# Editing a nanobody against a Weeksellaceae DUF4833 protein

The target is a DUF4833 domain-containing protein from Weeksellaceae: MKSIYLLPLILFSIFVQAQKGYPTPPTSTNRLFYIQHNESKNTFVYDAIFSTKEHLDEQNPVNIYRILYEANGEKKTLTAIQKKLAYGLKIKKKEKNVFLLTLVSYPSQQLILKLNAKKHPVVLTTVNGKEMTLNRVFLKKKSGTGGLSVKLDYILFHGTDKNGNSIQEKIIL

The starting nanobody, numbered sequentially along its chain: QLQLVESGGGLVQAGGSMRLSCAASRNVEVIAVGWHRQAPGKQRELVAKILFDETFYADSVKGRFTISRDNTKNTVYLQMNSLKVEDTAVYYCAALVAKPGKDYWGQGTQVTVSS

Here is the predicted structure of the unmutated complex.
């Protein structure tokens, strides 16, 4: 594939993402991924924490916070209930710079935190048999449930494959 | 068994104000609390909710109604200002309790707005 084709598509893709009505969090070299859902533009951001330039923090390798785009873009920590029941992680160290992560609300999806060849932190996962470097999760909550209960129609996993191509996989619930 | 008890409903003139209260019978960990209403011949609709620490309002009540909660009293409030005849309905308190992860409902309180 010629690089010339990718340059125009990248520009249009950025503009199309803005037209979808969801903001993209500011870039960061420690960015792992973020979660959004259809009821709010507020965004849950997952960043790696390093104890040294070369080592992820062994006790707490992931910082999780919200960007309140529905307000003034203020950053806030998770509430205790959000951490415990929704957006928190269970984290198990496998070896130096390698951690198994699971979302407390969707524990069947395994996420692997590690450093890539350029020593940048990445999260790998497999969805529908497709391996990706994860960058975004989108939750489609059902409407009209008649109550406060949260039920999902589907989850979209956005990432890049091993060739660097953008891919997206859907799990229907 | 968790019970939700609404109070504060009744008759009020258009343009008036009213505050609804919803008290929980015990202290439980909740994911969300909110108010729904059902007018005669209509489907029940969400009016306002607090999901975790974030609020949401139906478009028809934005700027007029305010939901709040007092965790020390296990009580949720709905302050209703600038009431309209169209706000006439039975108002139900609801809570989404973390364990077992289901909705609990109050029995409802009538709000009647006269012109």

All structures and outcomes here come from computer prediction rather than measurement.

## Lysine 102 to histidine

Changing the binder's lysine 102 to histidine is predicted to impair binding relative to the start. Lys102, in CDR3, has no stable contact with the target, and the variant cannot be placed reliably, so the contacts leave this loss unexplained.

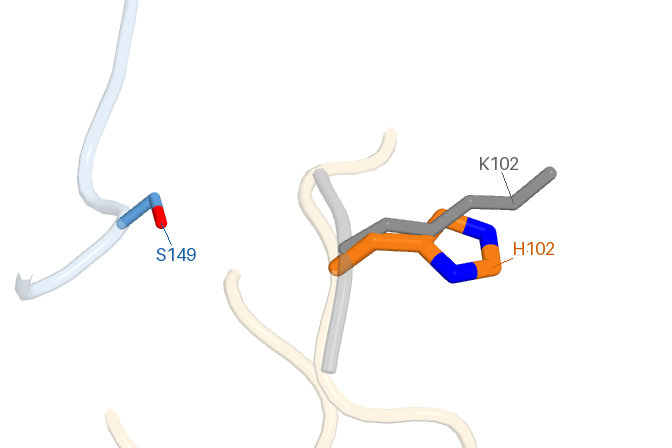
Lysine 102 to histidine, with the old side chain in gray, the new one in orange and target Ser149 in blue. Dashes in these pictures mark polar contacts in a single prediction; only those that persist from model to model count as bonds in the text.

## Glutamate 54 to histidine, alanine 94 to phenylalanine

With glutamate 54 to histidine and alanine 94 to phenylalanine, the design is predicted to bind far worse. In CDR2, Glu54 hydrogen-bonds to target Asn42 and forms a salt bridge with target Arg66, while Ala94 in CDR3 rests against target Leu148. The variant has no dependable pose, and either the lost charge or the added bulk could be responsible.

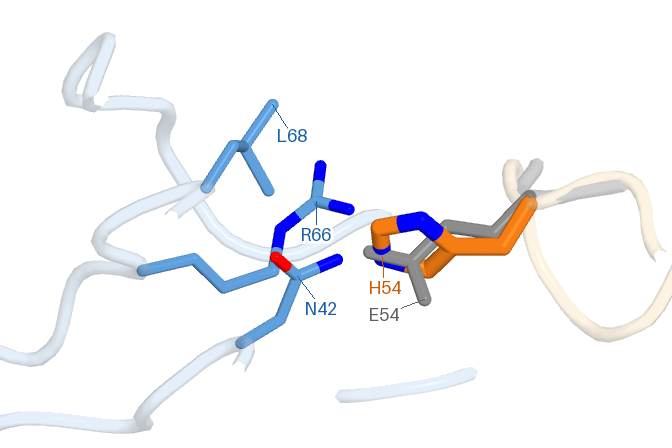
Glutamate 54 to histidine, overlaid on the earlier pose beside target Asn42, Arg66 and Leu68.

## Glutamate 29 to tryptophan, leucine 51 to glutamine

Pairing glutamate 29 to tryptophan with leucine 51 to glutamine is predicted to impair binding. Glu29 in CDR1 makes a salt bridge to target Lys84, which tryptophan cannot reproduce. Leu51 in CDR2 only grazes target Glu39 and Lys141. The missing bridge is a plausible cause, but the new pose is uncertain and neither edit is isolated.

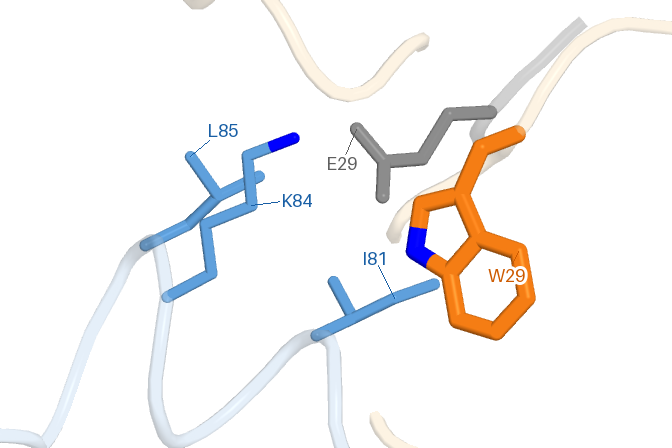
Glutamate 29 to tryptophan, overlaid on the earlier pose beside target Ile81, Lys84 and Leu85.

## Leucine 96 to tyrosine, aspartate 103 to alanine

Two CDR3 edits, leucine 96 to tyrosine and aspartate 103 to alanine, make predicted binding much worse. Both original residues lie against the target loop at Leu148 and Ser149, and Asp103 hydrogen-bonds to its backbone. Alanine's side chain cannot make those bonds, and tyrosine may crowd the loop, though no reliable structure confirms either explanation.

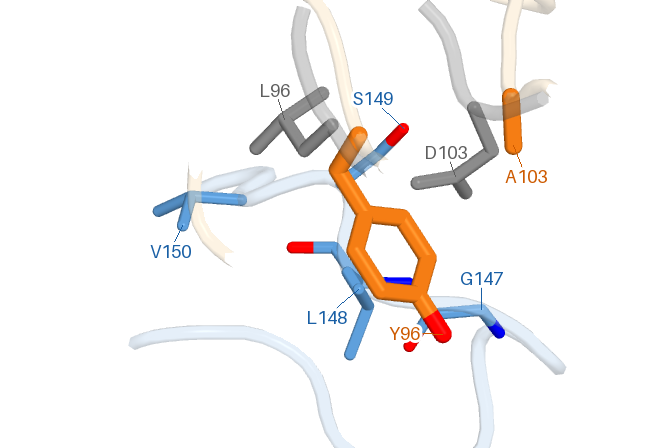
Leucine 96 to tyrosine and aspartate 103 to alanine, overlaid on the earlier pose beside target Gly147 through Val150.

## Valine 30 to threonine

Valine 30 to threonine is predicted to impair binding severely. Val30 in CDR1 only brushes target Ile81, too little contact to explain why the variant has no convincing pose. Threonine is similar in size but polar, so it might disturb the packing of CDR1 itself.

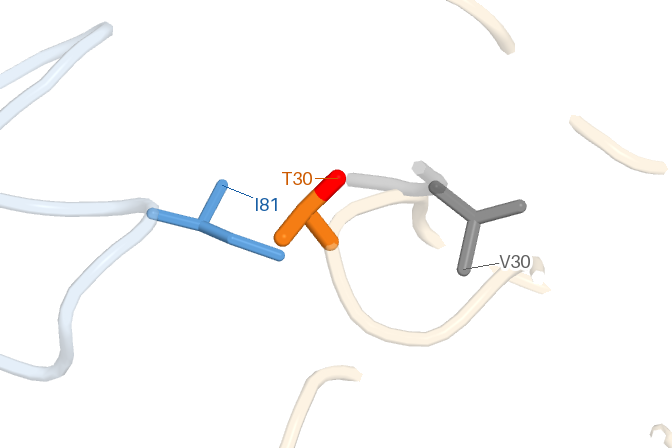
Valine 30 to threonine, overlaid on the earlier pose beside target Ile81.

## Aspartate 53 to asparagine

The design carrying aspartate 53 to asparagine is predicted to bind far worse. Asp53 in CDR2 touches target Thr79 and forms salt bridges with target Arg66 and Lys76. Asparagine keeps the shape without the charge, and the pose becomes uncertain, suggesting that the carboxylate matters in this design.

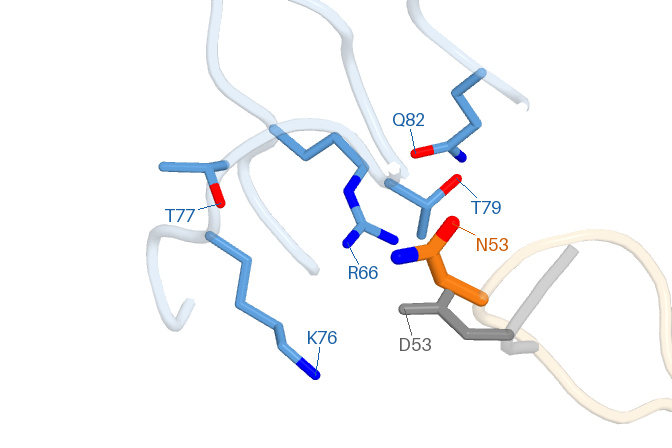
Aspartate 53 to asparagine, overlaid on the earlier pose beside target Arg66, Lys76 and Thr79.

## Glutamate 54 to leucine

On its own, glutamate 54 to leucine is predicted to impair binding greatly. Leucine can replace neither the hydrogen bond to target Asn42 nor the salt bridge to target Arg66. No trustworthy complex emerges, but the result suggests that this polar patch needs a polar partner.

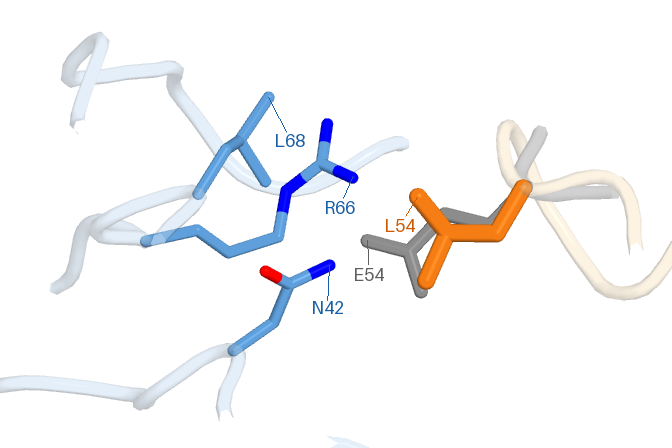
Glutamate 54 to leucine, overlaid on the earlier pose beside target Asn42, Arg66 and Leu68.

## Glycine 101 to arginine

Glycine 101 to arginine is predicted to improve binding, and this design replaces the start as the running best. The CDR3 position trades a glancing contact with target Ser149 for an equally faint one with target Leu85, which does not explain the gain. Replacing a flexible glycine may help settle the loop.

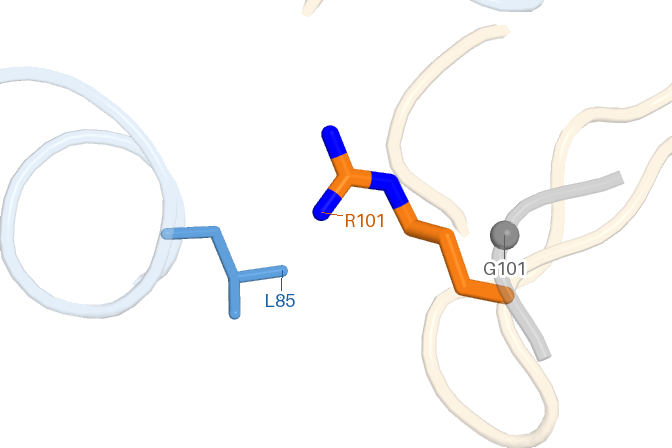
Glycine 101 to arginine, shown with target Leu85.

## Glutamate 29 to tyrosine

Adding glutamate 29 to tyrosine gives a design predicted to bind far worse. In the running best, Glu29 lies against target Ile81 and pairs with target Lys84. Like tryptophan earlier, tyrosine leaves the pose unresolved. Both swap an acid for a bulky neutral ring, consistent with a need for the salt bridge or with limited room.

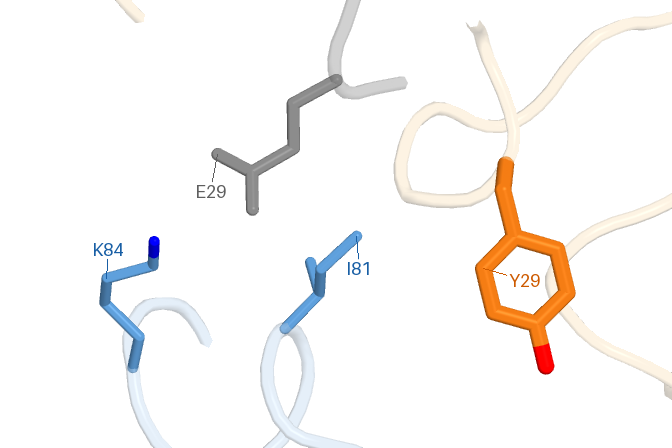
Glutamate 29 to tyrosine, overlaid on the earlier pose beside target Ile81 and Lys84.

## Aspartate 53 to tyrosine, aspartate 103 to leucine

Together, aspartate 53 to tyrosine and aspartate 103 to leucine are predicted to impair binding sharply. The first removes the acid that pairs with target Arg66 and Lys76, and the second removes the hydrogen-bond partner of target Leu148 and Ser149. The variant cannot be placed with confidence, and either loss could contribute.

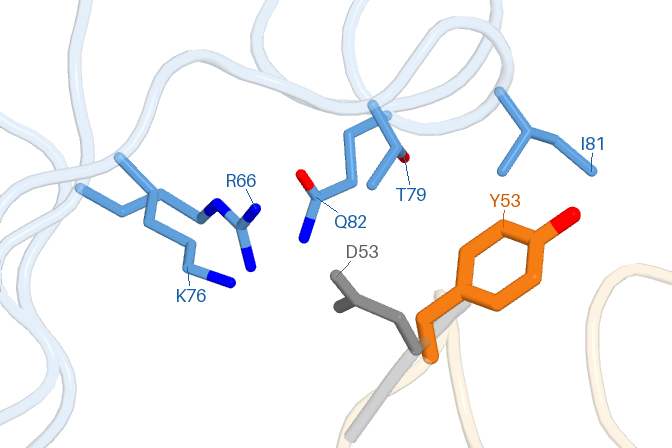
Aspartate 53 to tyrosine, shown with target Arg66, Lys76 and Thr79.

## Aspartate 103 to histidine

With aspartate 103 to histidine, the design is predicted to bind better and becomes the running best, retaining Arg101. His103 keeps the hydrogen bond to the backbone of target Leu148 and packs against that residue, but gives up the bonds to target Ser149. A negative charge therefore seems unnecessary here.

CDR2 contacts shift too. Binder Phe52 exchanges packing against target Gln82 for a backbone hydrogen bond to it, and gains contacts with target Leu85 and Val150. Binder Asp53 loses its salt bridges, so those are apparently dispensable in this arrangement.

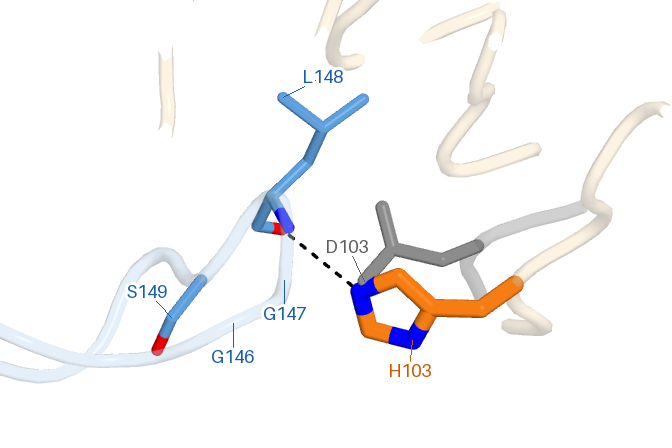
Aspartate 103 to histidine, shown with target Gly146 through Ser149.

## Threonine 55 to proline, histidine 103 to asparagine

Combining threonine 55 to proline with histidine 103 to asparagine is predicted to improve binding, and both edits join the running best. Asn103 preserves the bond to the backbone of target Leu148, and binder Leu96 regains contact with that leucine. Neither residue at CDR2 position 55 makes lasting contact with the target. Proline might stiffen the loop, but the gain cannot be assigned to either edit.

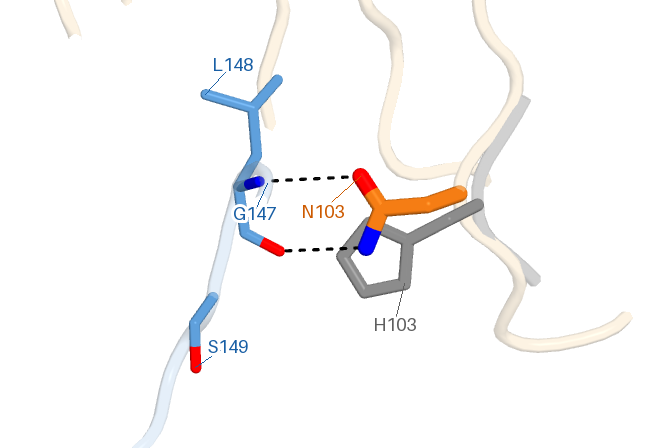
Histidine 103 to asparagine, shown with target Gly147, Leu148 and Ser149.

## Asparagine 103 to isoleucine

Asparagine 103 to isoleucine is predicted to impair binding. The nonpolar side chain cannot bond to the backbone of target Leu148 and finds no stable contact instead. Framework residues His36 and Trp105 also lose touch with target Gly147. New contacts from binder Leu46, Lys49 and Glu54 apparently do not compensate.

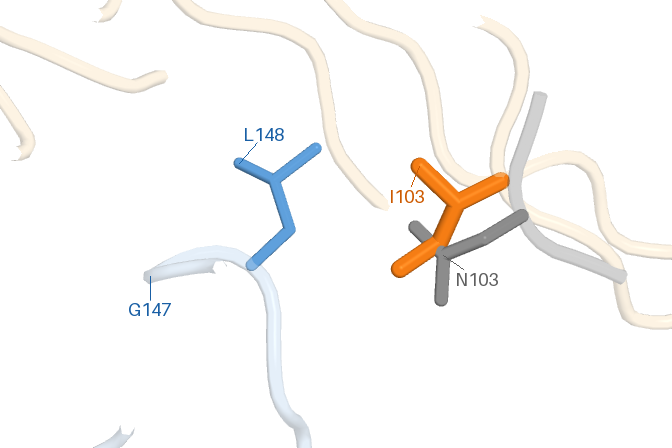
Asparagine 103 to isoleucine, shown with target Gly147 and Leu148.

## Phenylalanine 52 to tyrosine, glutamate 54 to threonine

After phenylalanine 52 to tyrosine and glutamate 54 to threonine, the design is predicted to bind far worse. Phe52 sits among target Leu85, Ala86 and Val150, a hydrophobic patch where a hydroxyl could be costly to bury. Glu54 now hydrogen-bonds to target His37 and Asn42 and touches target Phe44, partners that threonine may be too short to reach. Without a reliable pose or separate edits, both explanations stay open.

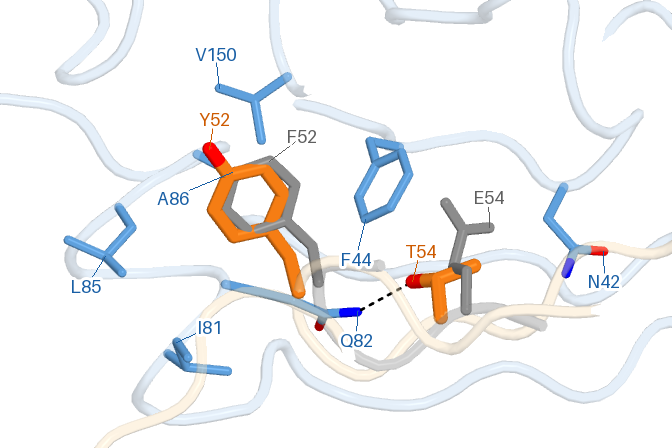
Phenylalanine 52 to tyrosine and glutamate 54 to threonine, shown with target Asn42, Phe44, Leu85, Ala86 and Val150.

## Phenylalanine 56 to arginine, leucine 96 to valine

Phenylalanine 56 to arginine plus leucine 96 to valine is predicted to impair binding. Arg56 in CDR2 keeps the packing against target Glu39, adding a hydrogen bond to its backbone and a salt bridge to target Glu70. However, the shorter Val96 holds target Leu148 without reaching Ser149.

Binder Phe52 also loses target Val150, while binder Glu54 and Asn103 lose their bonds to target Asn42 and Leu148, respectively. These scattered losses may outweigh the new polar contacts.

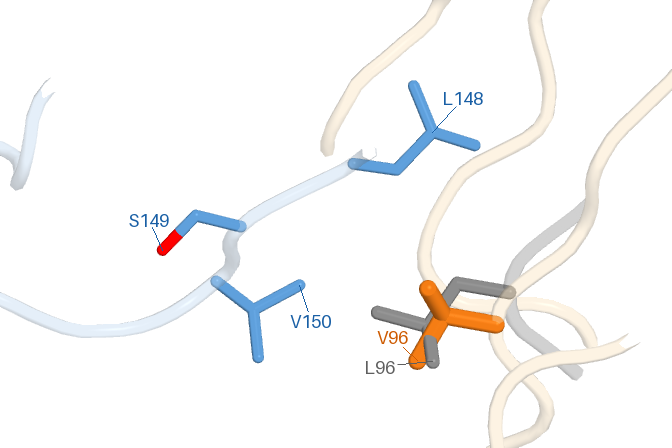
Leucine 96 to valine, shown with target Leu148, Ser149 and Val150.

## Leucine 51 to arginine

With leucine 51 to arginine, the design is predicted to bind worse. Leu51 rests against target Lys141. Arginine gains a salt bridge to target Glu39, a bond to the backbone of target Ser149 and contact with target Val150, but brings its positive charge close to Lys141. Repulsion and the cost of shedding water may exceed those gains.

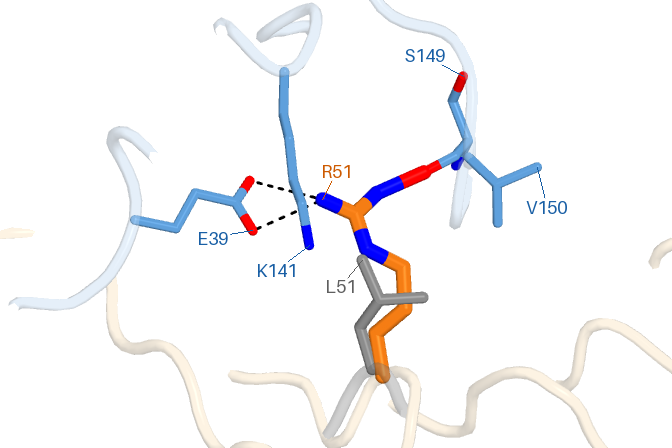
Leucine 51 to arginine, shown with target Glu39, Lys141, Ser149 and Val150.

## Threonine 55 to proline, glycine 101 to arginine, aspartate 103 to asparagine

These three edits define the best design overall, which is predicted to bind far better than the start and has a confidently modelled interface.

Its sequence: QLQLVESGGGLVQAGGSMRLSCAASRNVEVIAVGWHRQAPGKQRELVAKILFDEPFYADSVKGRFTISRDNTKNTVYLQMNSLKVEDTAVYYCAALVAKPRKNYWGQGTQVTVSS

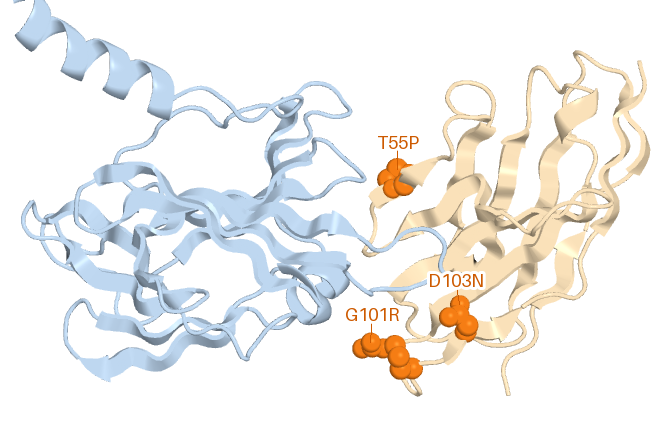
The whole final complex, with the target in pale blue, the binder in pale orange and the side chains that differ from the start as orange spheres.

## What this target wants from a binder

At the target's Gly147 to Ser149 loop, the predictions favor packing from binder Ala32, His36, Ala94, Leu96 and Trp105, plus a side chain at position 103 that hydrogen-bonds to the backbone of target Leu148. Histidine, or asparagine alongside Pro55, does better there than aspartate. Arginine is preferred to glycine at 101, despite little contact.

Elsewhere they favor hydrophobic Phe52 against target Leu85, Ala86 and Val150, and retained acids at binder positions 29, 53 and 54. In the final model these meet target Lys84, Thr79, and His37 with Asn42, respectively, while binder Lys49 pairs with target Glu39.

The predictions argue against aromatics at binder position 29, threonine at 30, arginine at 51, histidine at 102 and nonpolar side chains at 103. They also caution against adding salt bridges at the expense of existing contacts or beside a like charge.